# Mutating a nanobody against a Bacillota CBS domain-containing protein

Target sequence: MPPVRKVLDLTLPLEACPAVRAEDTLQEAVAVLRAGTGRGQTALLVVDEAGQPVGILTLELVLHAFEPDFVETSTWKLPVFWSTFFDDKCREQVRRKVRDVMQPLETVAALEARDPLPKALHAMASSGLPLLPVVRDGRVIGVLRINELIEAIGKAIG

Starting nanobody, numbered sequentially along the chain: QVQLAETGGGLVQPGGARTLSCAASESVSSIDIMGWYRQAPGKPRELVAEISALDKIYYGDSLKGRFTISRDNAANTVNLQMNNLAPEDTALYYCNAVREVNYQNVDYWGQGTQVTVSS

Here is the predicted structure of the unmutated complex.
């Protein structure tokens, strides 16, 4: 099997990417993430009404949305029923839009389809993101996922 | 120093089909990316399709699923199957190859083959 040489070699096409819409609720996005848990999915592509990529929604971003607001204050002295707090937080977050939680794609360094693999390794490690957009002719054609990078590394080292 | 030679152009009736072939001076399996571009008169050259050494493919926007790129290692060619051709597909079609030289992508081009779809 020829070695991986270019980002295009590892690119997952857009139609194969798990995705949600920017106008979907966080509840809907969590349902999609849960459906993909058995397949190791840790992030979703976010698309607009036309199906164009506009953001990334990671597990970390979703978990952060449920983080207690008061942790950085001195309110720890009051008794708090944590199960009730979590239920109340979930009710608050159910209707938030994905666009308000996601990482916007314009803030993410994109890879070019023709980029060499070492550049992809550096970009993935530097970003801390589990996937990066891949562009060709100024358009997002797919994503590079950390899963495909690890698989390629594993095959190289045997 | 990849040399590329296109064949398969010519005059085609609307709705017709044609296969373009690109032969390379080196093994097509050793070239990082090969592809087809086209240039109609008065327009910029545009990407039609490209294929990587691991058979990953990208198609340009305007093809509507009518074109298929493939690599034939036994024939040492990269081929473009074009179906349901229309007058707007009339163009000079170029083969392209990409190799990394001194850590930079270098493009190599063929001379082109003309495809003309009668109106």
């Amino acid at each position: 099997m020829p070695p991986v040489r270019k980002v295009l070699d590892l690119t997952l096409p857009l139609e194969a990417c798990p995705a949600v819409r920017a106008e979907d609720t966080l509840q809907e996005a969590v349902a999609v993430l849960r459906a993909g848990t058995g397949r190791g999915q840790t992030a979703l592509l976010v698309v607009d009404e036309a199906g164009q990529p506009v953001g990334i929604l990671t597990l970390e971003l979703v978990l952060h949305a449920f983080e207690p607001d008061f942790v950085e204050t001195s309110t720890w002295k009051l008794p708090v029923f944590w199960s009730t707090f979590f239920d109340d937080k979930c009710r608050e977050q159910v209707r938030r839009k994905v666009r308000d939680v996601m990482q916007p794609l314009e803030t993410v360094a994109a890879l070019e389809a023709r980029d060499p693999l070492p550049k992809a390794l550096h970009a993935m490690a530097s970003s801390g993101l589990p996937l990066l957009p891949v562009v060709r002719d100024g358009r997002v054609i797919g994503v590079l996922r950390i899963n495909e990078l690890i698989e390629a590394i594993g095959k190289a080292i045997g | 120093q990849v040399q590329l030679a296109e064949t398969g152009g010519g005059l085609v009736q609307p709705g017709g089909a044609r296969t373009l072939s690109c032969a390379a001076s080196e093994s097509v399996s050793s070239i990082d990316i090969m592809g087809w571009y086209r240039q109609a008169p008065g327009k910029p050259r545009e990407l039609v399709a490209e294929i990587s050494a691991l058979d990953k493919i990208y198609y340009g926007d305007s093809l509507k699923g009518r074109f298929t790129i493939s690599r034939d290692n036994a024939a040492n060619t990269v081929n473009l199957q074009m179906n349901n051709l229309a007058p707007e597909d009339t163009a000079l079609y170029y083969c392209n190859a990409v190799r990394e030289v001194n850590y930079q992508n270098v493009d190599y081009w063929g001379q082109g083959t003309q495809v003309t779809v009668s109106s």

All structures and outcomes here are computed predictions, untested by experiment.

## I33S, Y58F and N105Q

Q: Do these mutations bring about stronger predicted binding than the starting design's?

A: No, predicted binding weakens sharply, and the mutant cannot be placed reliably. Originally, I33 rests against target K6 and R114, Y58 hydrogen-bonds to target R139, and N105 to target K6 and the R114 backbone. Shrinking I33, removing a hydroxyl and lengthening N105 could each contribute.

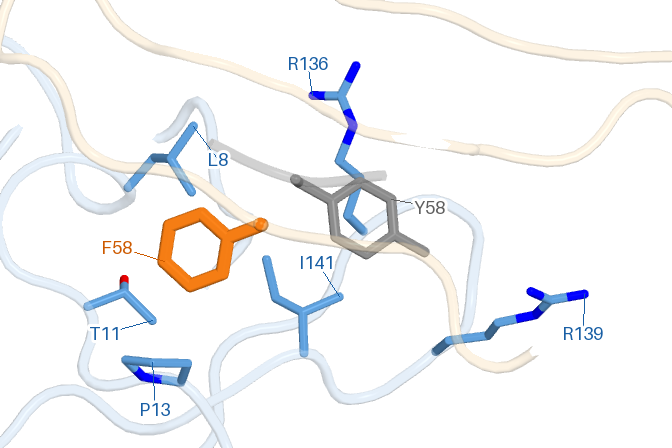
Y58F near target R136, R139 and I141, with the old side chain gray, the new one orange and target residues blue. These views use one predicted model apiece and draw its polar contacts as dashes; only those that persist from model to model count as bonds in the text.

## S30R, K56L and N96I

Q: Is this mutant predicted to bind worse than the running best?

A: Yes, far worse, with no dependable binding mode. Leucine removes the positive charge of K56 beside target D9, isoleucine cannot keep N96's hydrogen bond to target R114, and R30 risks repulsion from target R5.

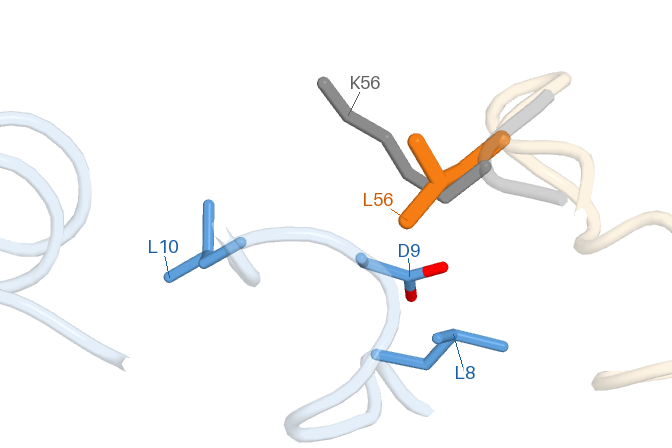
K56L with target L8, D9 and L10.

## I33M, S52N and Y58A

Q: If these went into the binder, would the modelled complex be more or less stable?

A: Much less stable, and its geometry is uncertain. Alanine removes the ring that covers target R136 and I141, a plausible cost. The other mutations reshape residues touching target K6, R114 and D9.

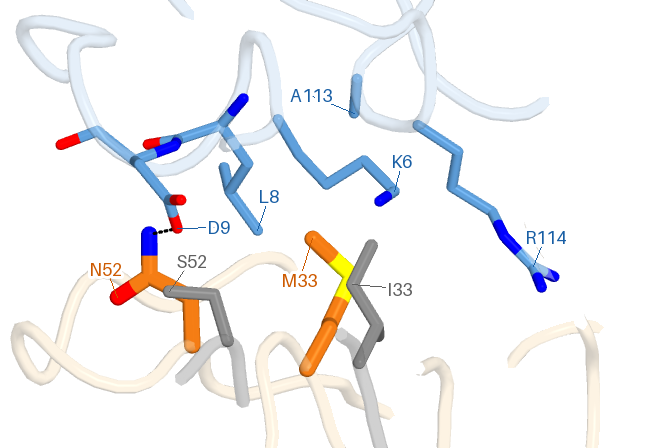
I33M and S52N with target K6, L8, D9 and R114.

## S29G, D32Y and L54K

Q: Does this trio strengthen predicted binding over the running best?

A: No, it weakens greatly, and no clear arrangement emerges. S29 only grazes the target, but D32 forms salt bridges with target R5 and K6, which tyrosine cannot replace. L54K also brings charge to a contact with target P2, V4 and D9.

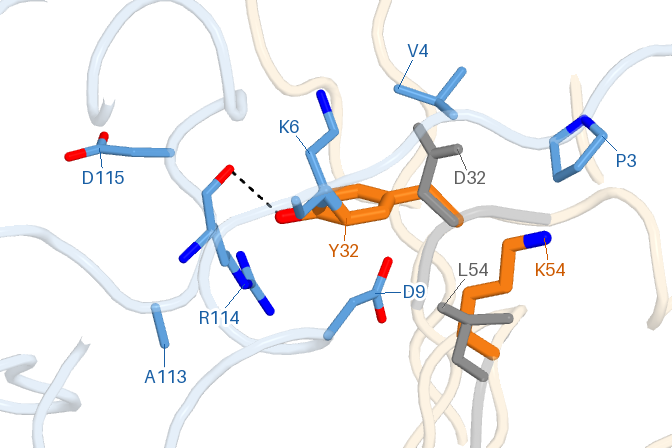
L54K and D32Y with target V4, K6 and D9.

## A53I, K56R and V98L

Q: Is this mutant a worse binder than the running best in the model?

A: No, it's better, and becomes the running best. I53 settles against target P2 and L98 against target R114, where their smaller predecessors hardly reach. R56 keeps lysine's contacts with target L8 and D9 and adds hydrogen bonds to the target backbone at D9 and T11. Any of these gains may help.

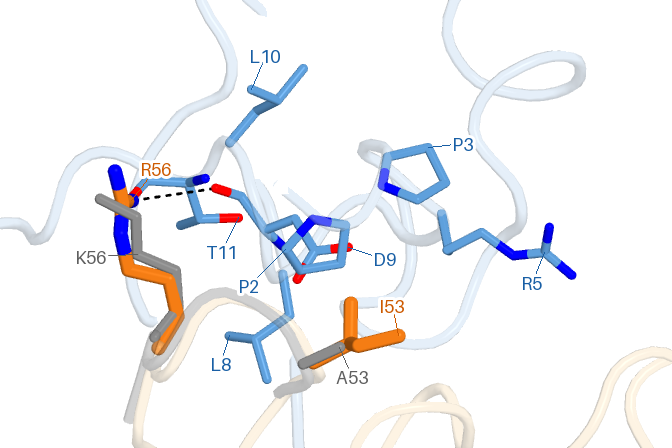
K56R and A53I with target P2, L8, D9 and T11.

## L54T, Y58W and N105R

Q: With these mutations, would the predicted complex be more or less stable?

A: Far less stable, with no trustworthy placement. Threonine shortens L54 near target V4, and tryptophan may crowd Y58's spot against target R136 and I141. R105 puts positive charge where asparagine bonds to target K6, possibly causing repulsion.

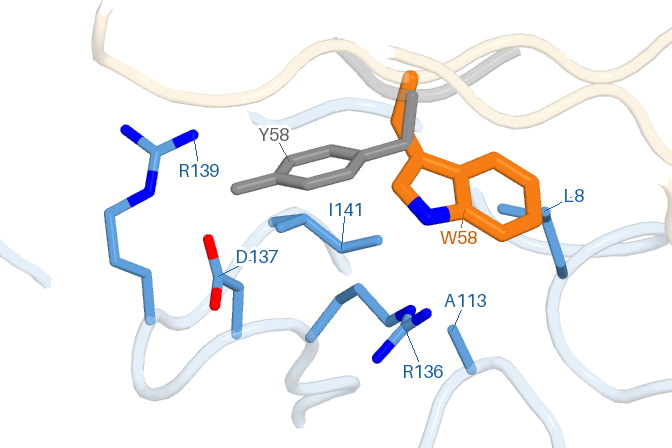
Y58W, overlaid on the earlier design's pose, with target R136, R139 and I141.

## I33R, E50D and R56S

Q: Do these mutations yield stronger computed binding than the running best's?

A: No, much weaker, and the fit is unresolved. R33 introduces positive charge beside target K6 and R114. D50 may be too short for E50's salt bridges with target R114 and R136, while S56 lacks arginine's reach to the target backbone.

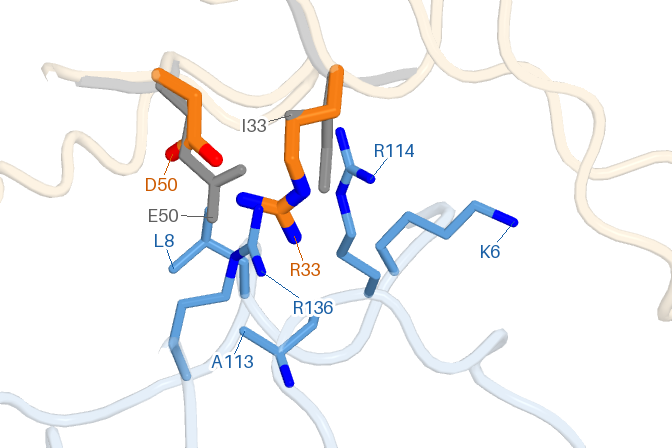
I33R and E50D, overlaid on the earlier design's pose, with target K6, R114 and R136.

## S52N, L54H and R56H

Q: Is this mutant expected to bind worse than the running best?

A: Yes, far worse, without a credible pose. All three positions lie in CDR2, the second binding loop, and touch target D9. An amide and two rings may fit poorly there, and histidine probably cannot reproduce R56's hydrogen bonds.

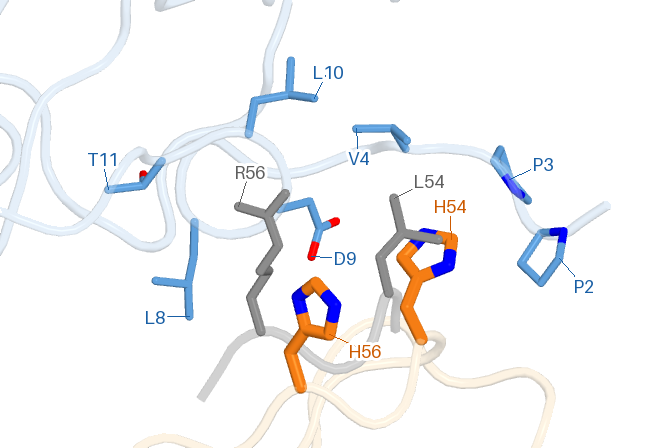
L54H and R56H with target V4, L8, D9 and T11.

## L54A and Y103G

Q: If this pair went in, would the modelled complex be more or less stable?

A: More stable, giving a new running best. A54 gives up leucine's contacts with target P2 and V4, but its backbone now hydrogen-bonds to target D9, suggesting a closer approach. Meanwhile, D32 loses packing against target R5, and R56 its bond to the target's D9 backbone. Position 103 has no lasting target contact either way, though an indirect effect is possible.

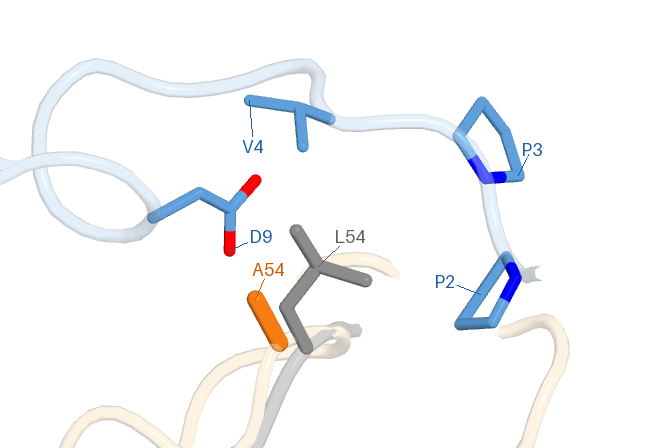
L54A with target P2, V4 and D9.

## I53S, Y58F and R99L

Q: Does this set bring about stronger predicted binding?

A: No, it roughly matches the running best, which stays. S53 loosens the contact with target P2. F58 loses the hydrogen bond to target R139 but lies against target R136, D137, R139 and I141, so the hydroxyl seems dispensable. Position 99 stays out of steady contact. Elsewhere, D32 gains a salt bridge with target K6, and A54 loses its bond to target D9.

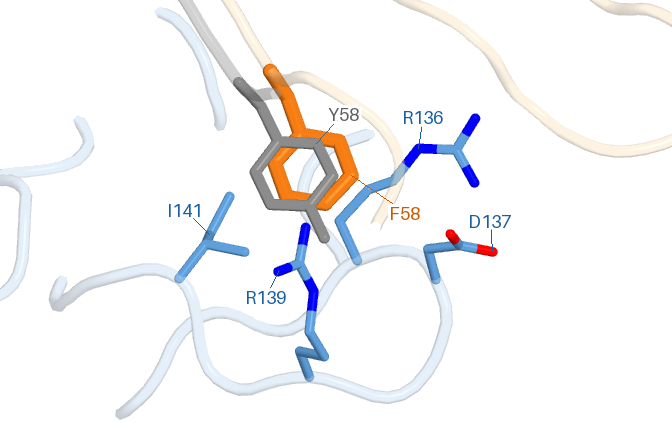
Y58F with target R136, D137, R139 and I141.

## S29D, S30T and S52G

Q: Is this mutant predicted to be worse at binding than the running best?

A: No, it's better, and takes over as the running best. G52 sacrifices serine's hydrogen bond to target D9, but the backbones of I53 and D55 now bond to that aspartate. Removing the side chain may let the loop cradle it. D29 and T30 merely brush the target, although they could contribute. D32 regains packing against target R5, while Y37 loses its bond to target R114.

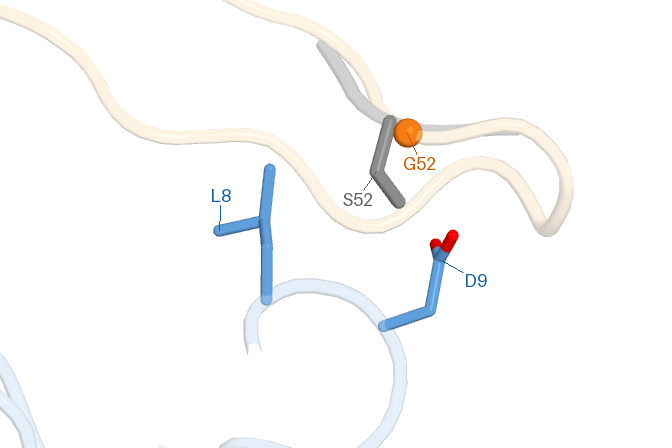
S52G with target L8 and D9.

## D32G, I33V and L98K

Q: Would these mutations make the computed complex more or less stable?

A: Much less stable, with no reliable structure. Glycine removes D32's salt bridge with target R5, valine trims I33's contact surface, and K98 sets a positive charge where leucine meets target R114.

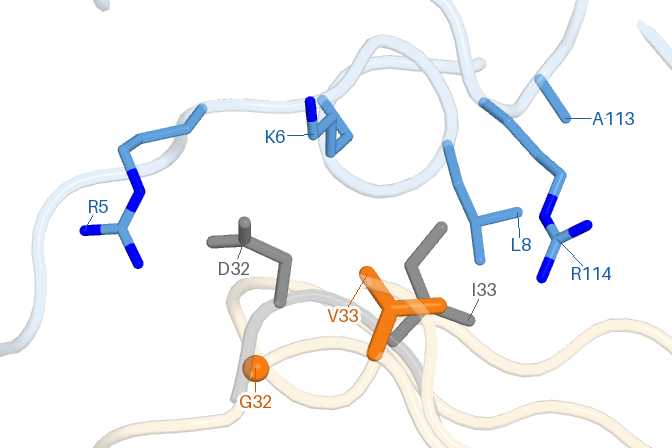
I33V and D32G, overlaid on the earlier design's pose, with target R5, K6, L8 and R114.

## I53F and A54Y

Q: Does this pair give stronger predicted binding than the running best?

A: No, far weaker, despite new contacts. F53 reaches target R5, Y54 touches target P3 and V4 and bonds to the target's P2 backbone, and Y37 regains its bond to target R114. However, the backbones of D55 and R56 release target D9. The rings may distort the loop, costing more than they add.

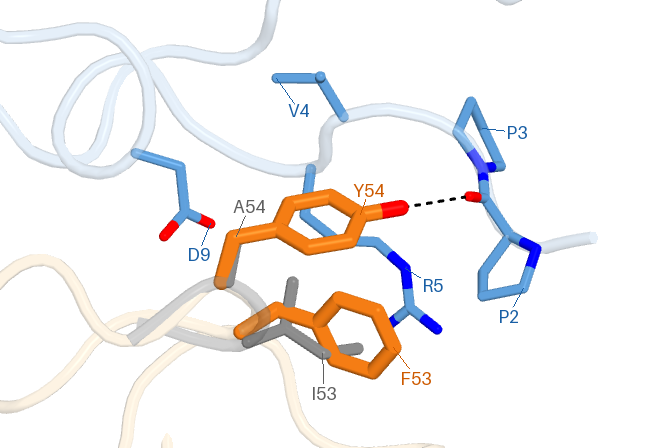
A54Y and I53F with target P2, P3, V4, R5 and D9.

## G52S, A54L and R56K

Q: Is this mutant worse than the running best in predicted binding?

A: Yes, worse. These starting residues restore S52's hydrogen bond to target D9 and L54's contacts with target P2 and V4. But positions 53 through 56 lose their backbone bonds to target D9, and K56 lacks the bond to target T11. The backbone grip appears more valuable.

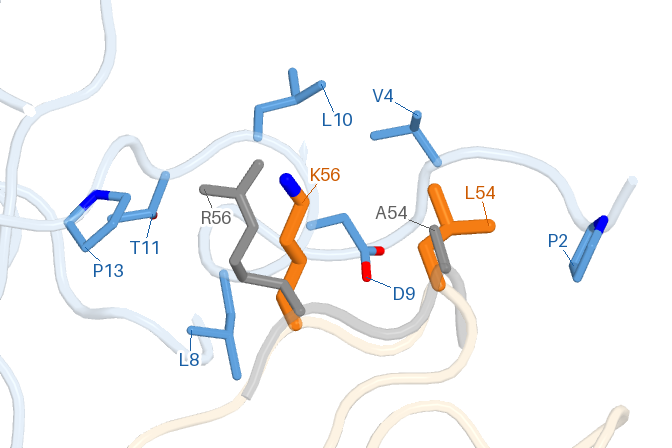
R56K and A54L with target P2, V4, D9 and T11.

## N96Y, L98Q and D107Y

Q: If these went into the binder, would the predicted complex be more or less stable?

A: Far less stable, and the pose is unclear. All three original residues engage target R114: N96 by hydrogen bond, L98 by packing and D107 by salt bridge. Losing the acid and adding bulky rings probably disrupts that site.

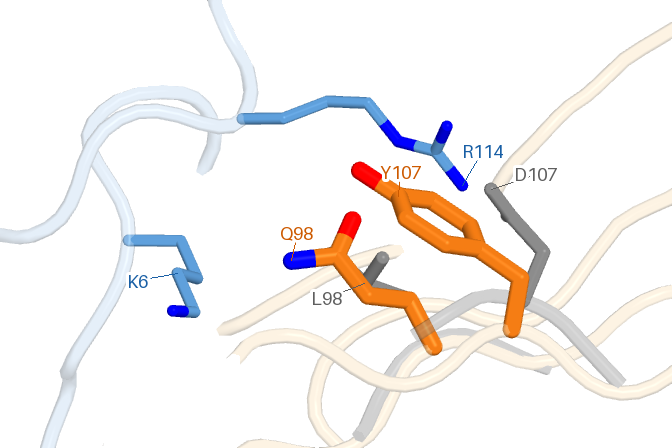
D107Y and L98Q, overlaid on the earlier design's pose, with target K6 and R114.

## E50D, Y58F and E100Q

Q: Do these mutations strengthen modelled binding over the running best?

A: No, it weakens greatly, with no convincing placement. Shortening E50 threatens its salt bridge with target R136, and Q100 lacks the charge that pairs with target K6. Since Y58F appeared in a comparable mutant earlier, these acid changes are likelier causes.

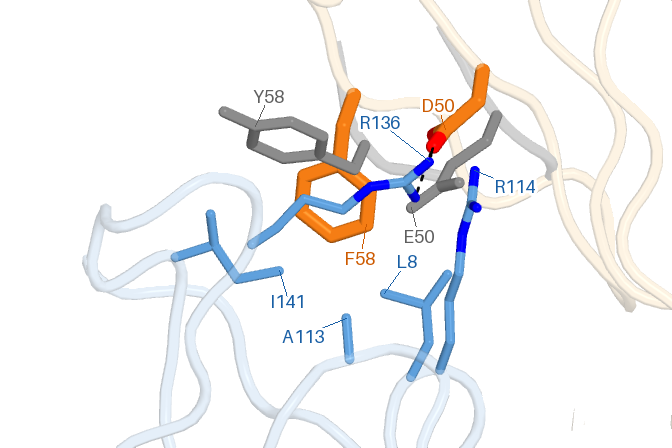
Y58F and E50D with target L8, R114, R136 and I141.

## What this target wants

The best design overall carries S29D, S30T, S52G, A53I, L54A, K56R, V98L and Y103G. Its predicted binding is far better than the start's, with moderate confidence in the interface.

Final sequence: QVQLAETGGGLVQPGGARTLSCAASESVDTIDIMGWYRQAPGKPRELVAEIGIADRIYYGDSLKGRFTISRDNAANTVNLQMNNLAPEDTALYYCNALREVNGQNVDYWGQGTQVTVSS

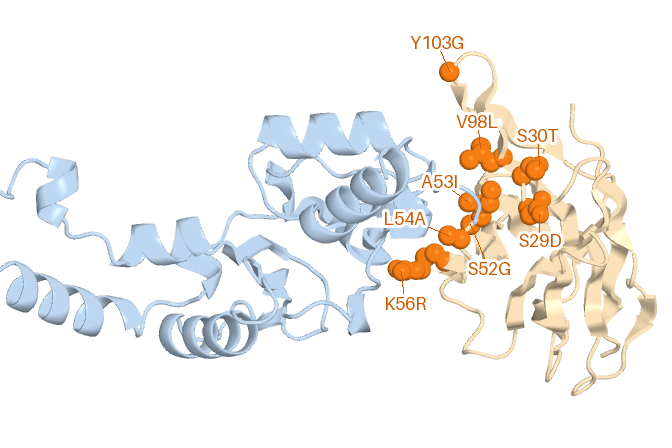
The final complex, with the target pale blue, the binder pale orange and mutated side chains as orange spheres.

The predictions favor acids facing the target's basic residues: D32 for R5, E100 for K6, D107 for R114, E50 for R136 and D61 for R139. Binder N96 and N105 add hydrogen bonds around target R114, with I33 and L98 providing nonpolar contact. Binder Y37 and L47 meet target R136, and position 58 suits tyrosine or, apparently, phenylalanine.

Around target D9, the predictions favor small residues at binder positions 52 and 54, which seem to let the loop's backbone bond to the aspartate. Alongside them, I53 meets target P2 and R56 reaches the target's T11 backbone.

They disfavor bulky rings at 53 and 54, removing or shortening the interface acids, and new positive charge near target K6 and R114. Because every mutant combines changes, these preferences remain inferences.